Scientist: The target is a lactadherin-like protein from Diadema, and the sequence may be only one domain of it.
Target sequence: MADGSITIDKLSTSSCYQYPNCADRARLDQKAGNGRRGAWCAARGDSSPWIQVNFGKQTLVSGIITQGRADHYRQWVKTFKVQYSRSCRGTLSDVKYTSGTTKIFQGNRDMNTKVTNMFPKPVYACIVRILPLTWNSHCSMRFDLLGDVLEEEHYLSKD
Starting minibinder, 94 residues: KKVFVKMSKEEWKKIFKEEKDKYDSLEKEIKSSKSLSDSEKKMLLKNLKEDRKDLEAKEKQYPSKDIEMPKSELKILFYWIKAQAQKYRNYLKQ

This is the structural model for those sequences.
Amino acid sequence: MADGSITIDKLSTSSCYQYPNCADRARLDQKAGNGRRGAWCAARGDSSPWIQVNFGKQTLVSGIITQGRADHYRQWVKTFKVQYSRSCRGTLSDVKYTSGTTKIFQGNRDMNTKVTNMFPKPVYACIVRILPLTWNSHCSMRFDLLGDVLEEEHYLSKD
Amino acid sequence: KKVFVKMSKEEWKKIFKEEKDKYDSLEKEIKSSKSLSDSEKKMLLKNLKEDRKDLEAKEKQYPSKDIEMPKSELKILFYWIKAQAQKYRNYLKQ
């Protein structure tokens, strides 16, 4: 029954633009509505933005799907890195290429296209932290983490 | 309860060969792109070189022989193989 998606229940962020929190807006496919924005948006003064999942237990994570912001504002994260810890209180380690270099993930170029990035190898993690590095206009994103199996149909198209 | 599938040596070889060919095509597309800046091209080509190493390392994790494996593991592997190239194509689209 694994569809490759992992529920992101315990989100936290470094900051949220104009509100005490908006981590709950970071869910993939989240739309704006009812006075709530269509993404997590970091504060403008946050020079080191991050959003983090604490699963509360070791969880197998194989990749990430990202989107930009889902409303009138043309905002998206262009590049990011990912950190993780096997322990729920441990030091975070970078996800790296096989070469040992920190992987700089290629993110989004528009508001709504889903971009899938696989880790070179799956990791066992209690904590996964996404750290945006560059963005268009504002640091805003939606995402989901991938586990064991992907269902299918939004399977990557052939060439 | 897991469902298993059979994969032949020839199927493995074809899968990775086709994906390596896609990386060759992507390299050419990035170099010839008119919409990417020179700094963007340099970054993407550097990343593609690293991704090629990851593809080769992934290939080595699978034996060059006929095997049975759980269907769920095969789906993740195929998704992994395809996702590495597809992100570049999404990036290059107009």
């Amino acid at each position: 029954m694994a569809d490759g998606s992992i529920t992101i229940d315990k989100l936290s962020t470094s900051s949220c633009y104009q509100y005490p929190n908006c981590a709950d807006r970071a869910r993939l496919d989240q739309k704006a509505g009812n006075g709530r924005r269509g993404a997590w948006c970091a504060a403008r003064g946050d020079s080191s933005p991050w959003i983090q999942v604490n699963f509360g237990k070791q969880t197998l994570v194989s990749g990430i799907i990202t989107q930009g912001r889902a409303d009138h504002y043309r905002q998206w994260v262009k590049t990011f890195k990912v950190q993780y810890s096997r322990s729920c209180r441990g030091t975070l380690s970078d996800v790296k290429y096989t070469s040992g270099t920190t992987k700089i993930f290629q993110g989004n170029r528009d508001m709504n296209t889903k971009v899938t990035n696989m880790f070179p190898k799956p990791v066992y993690a209690c904590i996964v932290r996404i750290l945006p590095l560059t963005w268009n206009s504002h640091c805003s994103m939606r995402f989901d983490l991938l586990g064991d199996v992907l269902e299918e149909e939004h399977y990557l198209s052939k060439d | 309860k897991k469902v298993f599938v059979k994969m032949s040596k020839e199927e493995w070889k074809k899968i990775f060969k086709e994906e390596k060919d896609k990386y060759d095509s992507l390299e050419k597309e990035i170099k010839s792109s008119k919409s990417l800046s020179d700094s963007e091209k340099k970054m993407l080509l550097k990343n593609l070189k690293e991704d090629r190493k990851d593809l080769e390392a992934k290939e080595k994790q699978y034996p060059s022989k006929d095997i049975e494996m759980p269907k769920s593991e095969l789906k993740i592997l195929f998704y992994w193989i395809k996702a590495q190239a597809q992100k570049y194509r999404n990036y290059l689209k107009q």
The structures and every binding effect we discuss are computational predictions, not measurements. The first variant is E50D/I76A. On helix 2, E50 packs against the target's Y97 and hydrogen-bonds to S99; on helix 3, I76 packs against V149. What happens?

Colleague: Predicted affinity decreases, so the baseline stays. D50 still packs on Y97 but loses the hydrogen bond to S99, and A76 only grazes V149. Both new side chains are shorter, which probably costs reach, though the two effects can't be separated.

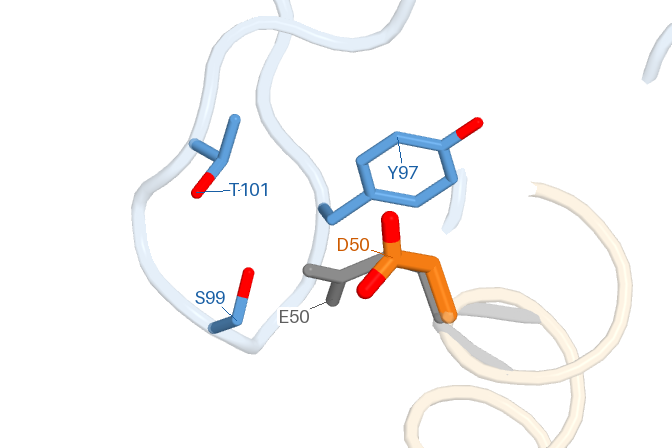
E50D on the binder, with the old side chain in gray, the new one in orange and the target's Y97, S99 and T101 in blue. In every panel, a dashed line is a polar contact in that particular model; the description keeps to bonds found in a majority of the models.

Scientist: Next is E68I/K75R. E68, on a strand, has no lasting target contact, and K75 on helix 3 only brushes L150, E151 and Y155. Does either position matter?

Colleague: This variant outperforms the baseline in silico and replaces it, so I68 and R75 are carried forward. The contacts don't explain why: neither new residue holds a lasting one. Elsewhere, the binder's K87 now packs on Q106, while A83 loses M118.

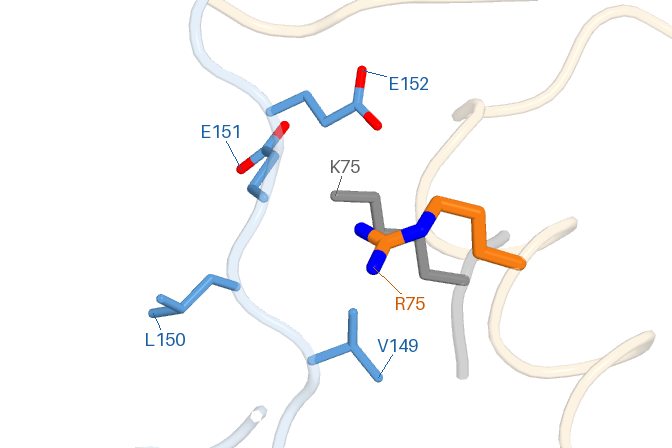
K75R on helix 3, with the target's V149, L150, E151 and E152.

Scientist: On that new baseline, take K1F/E40S/E50A/D51N. K1 barely meets Y155. On helix 2, E40 forms a salt bridge with R109, E50 keeps its contacts with Y97 and S99, and D51 forms a salt bridge with K103.

Colleague: It scores far below the baseline in silico, and the binder can no longer be placed with confidence, so there are no new contacts to read. Three acidic side chains disappear from a face that meets the target's R109 and K103. Lost charge pairing is a plausible reason, but the four changes came together.

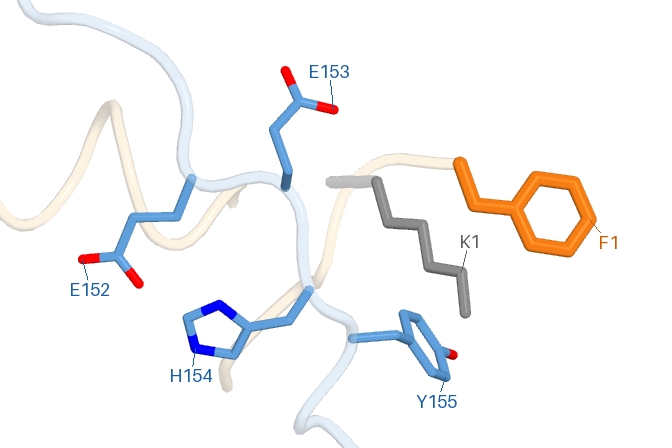
K1F laid onto the earlier design's pose, with the target's E152, E153, H154 and Y155.

Scientist: Now K1R/L36Y/E50L/R75K, with the baseline unchanged. K1 and L36 make only slight contact, with Y155 and R109 respectively. E50 still holds Y97 and S99, and R75 has no lasting contact.

Colleague: Binding is predicted to diminish greatly, and the baseline stays. That comes despite some gains: Y36 packs on and hydrogen-bonds to R109, and K75 does the same with Y155. L50 keeps Y97 but not S99, since leucine's side chain can't hydrogen-bond. The pose also shifts, and E40 loses its salt bridge with R109. Those losses may outweigh the gains.

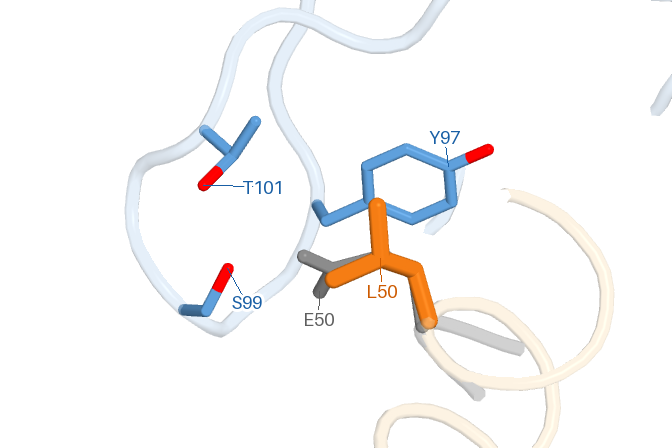
E50L on helix 2, with the target's Y97, S99 and T101.

Scientist: Then E40W/M43T/S72H/A83V. E40 has its salt bridge with R109, M43 just reaches T79, S72 touches nothing lasting, and A83 packs on T116.

Colleague: Predicted affinity increases, and all four changes join the baseline. W40 packs on Q106 and R109, T43 on Q106, and V83 on both T116 and M118; H72 merely skims D148. The pose moves, bringing R75 against L156 and letting Q84's side chain hydrogen-bond to the backbone of M118. Larger side chains at 40 and 83 probably cover more of the target, though no variant tests them alone.

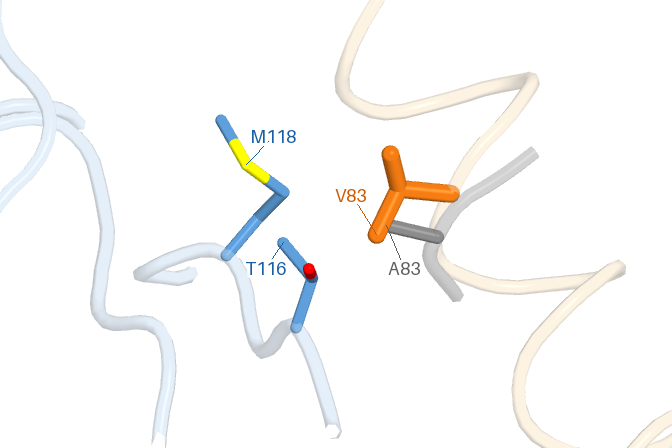
A83V on helix 3, with the target's T116 and M118.

Scientist: From there, N47H/D51Q/R75I/K82W. N47 lightly touches Y97, I104 and Q106, and D51 now only lightly touches Y97 and K103. On helix 3, R75 packs on L156 and K82 on Y155.

Colleague: The variant falls far below the baseline in silico, with no reliable placement of the binder. Three charged side chains are lost at once, which may remove useful pairing with a target surface that carries charges of both signs. Which change hurts most is unknown.

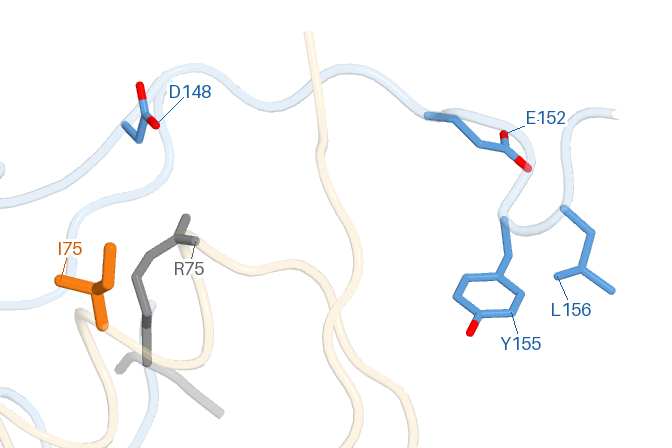
R75I on helix 3, with the target's D148, E152, Y155 and L156.

Scientist: What about L74Y/F78L? Both sit on helix 3, L74 packing on L156 and F78 on Y155.

Colleague: It is predicted to diminish binding severely, and the baseline holds. Neither Y74 nor L78 keeps a lasting target contact. K58 and Q84 also lose their hydrogen bonds to the target's backbone, although D54 and W80 gain packing on P120. The likely cause is the lost nonpolar contact with Y155 and L156, shared between two changes.

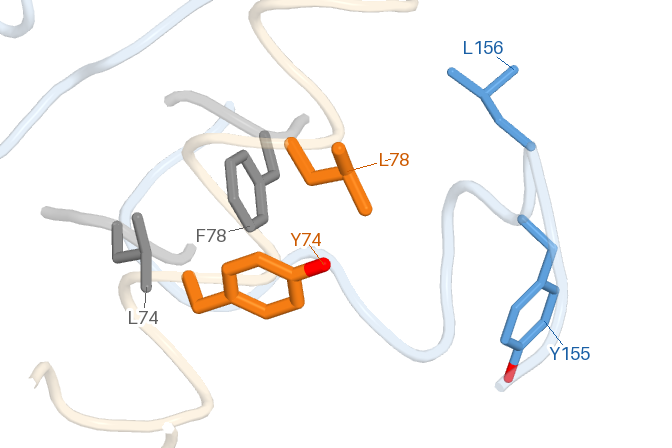
F78L and L74Y on helix 3, with the target's Y155 and L156.

Scientist: Now E11Q/D54R. E11, on helix 1, has no lasting contact. D54, on helix 2, packs on Y97 and hydrogen-bonds to both the side chain and the backbone of T98.

Colleague: Predicted affinity decreases sharply, and the pose is no longer trustworthy. D54R is the likelier culprit, because E11 touches nothing and arginine is larger and opposite in charge to aspartate. That remains an inference, as the two were changed together.

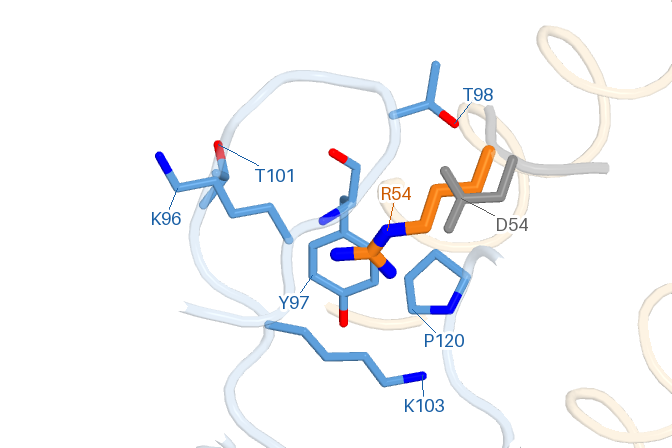
D54R laid onto the earlier design's pose, with the target's K96, Y97, T98, T101, K103 and P120.

Scientist: The same position again, in D54Q/A57T. A57 packs on T98, one helical turn along from D54.

Colleague: This one scores level with the baseline in silico, so it isn't carried forward. Q54 keeps Y97 and both hydrogen bonds to T98, and adds packing on P120 and a hydrogen bond to its backbone. T57 still packs on T98. Meanwhile E50 loses its bond to S99. Glutamine is polar like aspartate, which may be why it is tolerated here.

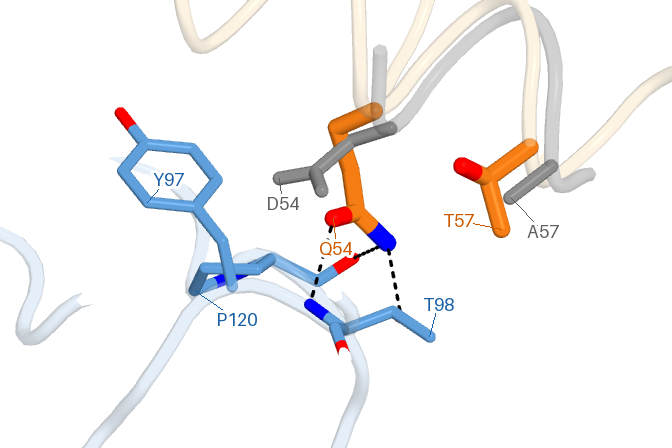
D54Q and A57T on helix 2, with the target's Y97, T98 and P120.

Scientist: Then D54L/H72Y/R75T/Q84K. D54 has the contacts just described, H72 grazes D148, R75 packs on L156, and Q84 hydrogen-bonds to the backbone of M118.

Colleague: It underperforms the baseline by a wide margin in silico, again without a dependable pose. Leucine can't replace D54's hydrogen bonds, which may contribute, but four changes share the result.

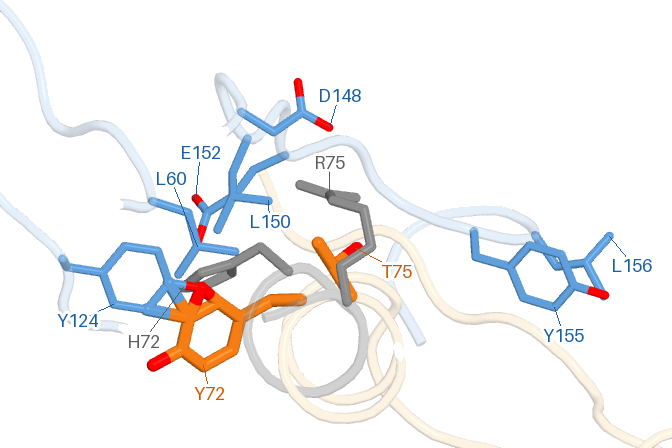
R75T and H72Y on helix 3, with the target's L60, Y124, D148, L150, E152, Y155 and L156.

Scientist: Next, N47E/K87N. N47 still makes only light contact with Y97, I104 and Q106. K87 packs on V115 and hydrogen-bonds to N117, but sits near K103, which has the same charge.

Colleague: The pair is predicted to boost binding and becomes the new baseline. E47 hydrogen-bonds to Q106, N87 hydrogen-bonds to the backbone of T116, and E50 gains a bond to T101. Some contacts go, including W40's packing on R109. Removing a positive charge beside K103 probably helps, though N47E may deserve part of the credit.

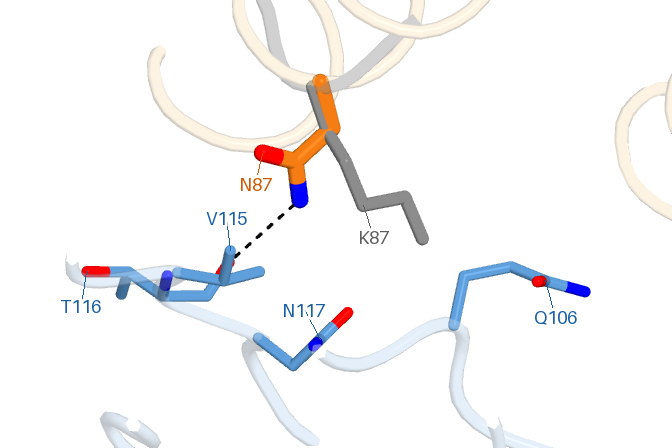
K87N on helix 3, with the target's Q106, V115, T116 and N117.

Scientist: Would a negative charge there do more? The variant is K82I/N87D. K82 now forms a salt bridge with E152, and N87 holds the backbone of T116.

Colleague: Predicted affinity drops heavily, and the baseline stays. D87 does form a salt bridge with K103, packs on N117 and hydrogen-bonds to the backbone of M118. But I82 has no lasting contact, the pose shifts, and E50 loses Y97. Isoleucine has no charge to pair with E152, a likely part of the loss, while the effect of N87D alone stays unclear.

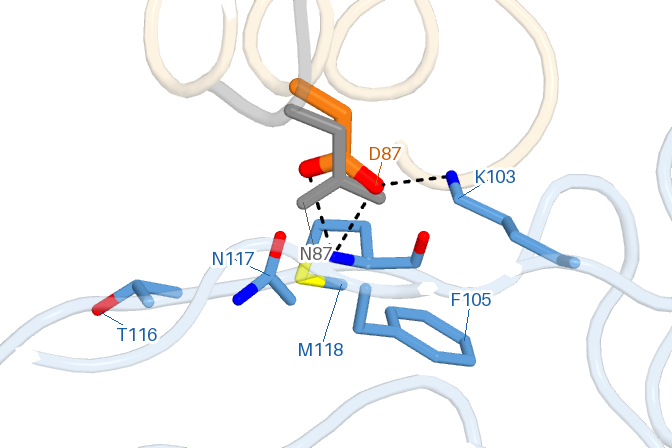
N87D on helix 3, with the old binder laid onto the new pose and the target's K103, F105, T116, N117 and M118.

Scientist: D54Q returns, now with Y91T. D54 packs on Y97 and T98 and hydrogen-bonds to the backbone of T98; Y91, on helix 3, packs on Q106.

Colleague: It lands far below the baseline in silico, with no clear pose. D54Q made no difference beside A57T, so suspicion falls on Y91T, where a small side chain replaces a large aromatic one. The baseline has changed since then, however, so this isn't proof.

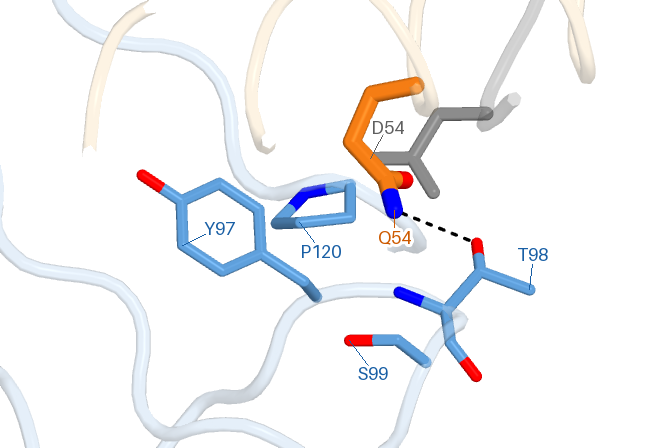
D54Q on helix 2, with the target's Y97, T98, S99 and P120.

Scientist: And E50R/A57L? E50 packs on Y97 and hydrogen-bonds to S99 and T101, while A57 packs on T98.

Colleague: Binding is predicted to diminish, though less than in the previous variant. R50 keeps Y97 but loses both hydrogen bonds. L57 packs on T98 and S99, and D54 regains a bond to T98's side chain. The lost bonds at 50 probably matter more than the added packing at 57.

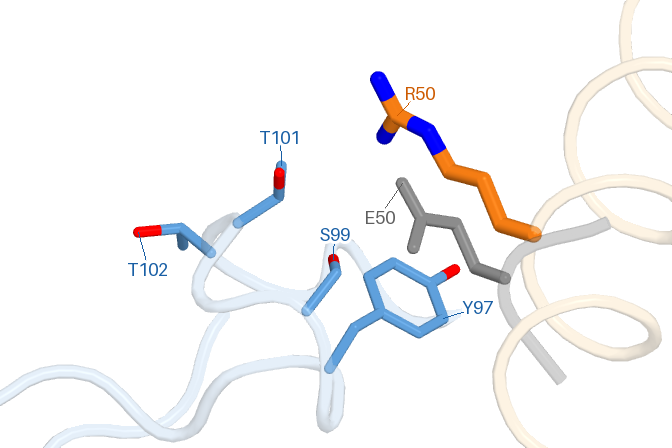
E50R on helix 2, with the target's Y97, S99, T101 and T102.

Scientist: Now E11Q/L74M/F78W/W80I. E11 touches nothing lasting, L74 packs on L156, F78 on Y155 and L156, and W80 on M118.

Colleague: It scores far below the baseline in silico. M74 and W78 hold no lasting contact, while I80 packs on M118 and P122. The pose shifts, and R75 loses its salt bridge with D148. Tryptophan is larger than phenylalanine and may not fit at 78, but the changes can't be separated.

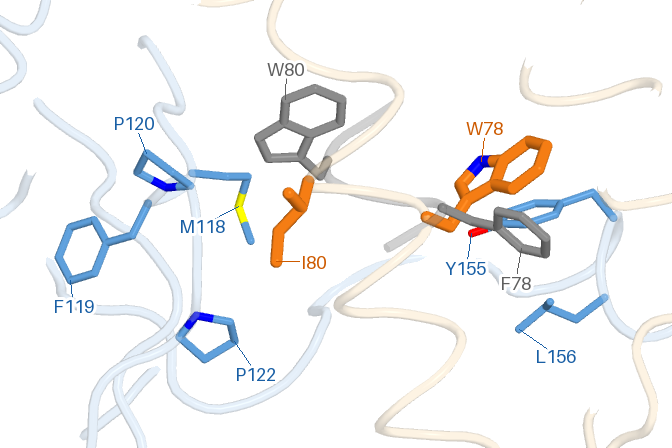
W80I and F78W on helix 3, with the target's M118, F119, P120, P122, Y155 and L156.

Scientist: So which design finishes best, and what does this target want?

Colleague: The best is the baseline set by N47E/K87N, which also carries E68I, K75R, E40W, M43T, S72H and A83V. It is predicted to bind far better than the start.
Final sequence: KKVFVKMSKEEWKKIFKEEKDKYDSLEKEIKSSKSLSDSWKKTLLKELKEDRKDLEAKEKQYPSKDIIMPKHELRILFYWIKVQAQNYRNYLKQ

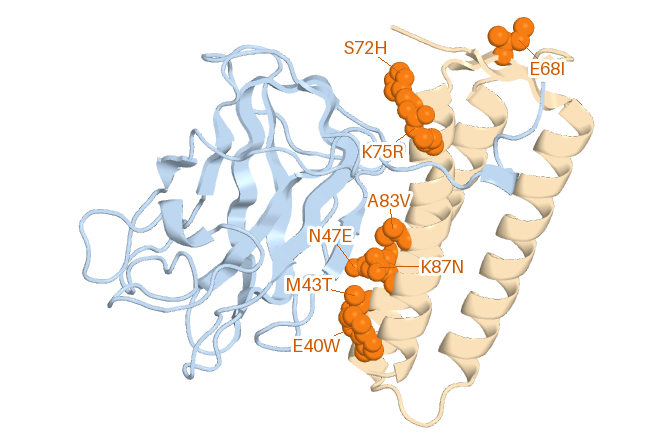
The whole final complex, with the target in pale blue, the binder in pale orange and the side chains that differ from the start as orange spheres.

Scientist: And the lessons by position?

Colleague: On helix 2, the predictions favor glutamate at 50, which packs on Y97 and bonds to S99 and T101; every variant with D, A, L or R there scores lower. They favor an acid at 51, facing K103. At 54 they favor a polar side chain that can bond to T98: glutamine is level in one pairing, while variants with arginine or leucine fall far behind. W40 and E47, both meeting Q106, come with gains.

On helix 3, the predictions favor nonpolar L74 and F78 against Y155 and L156, and large aromatics at 80 and 91, near M118 and Q106. Positive charges suit 75 and 82, which pair with D148 and E152; at 75, arginine looks the safer choice. V83 packs on T116 and M118, and N87 avoids a positive charge beside K103.

What to avoid, then, is stripping charge from 51, 75 or 82, trading E50 for anything tried so far, or disturbing 74 and 78 together. Most of these changes were tested in groups, so each lesson is a lead rather than a rule.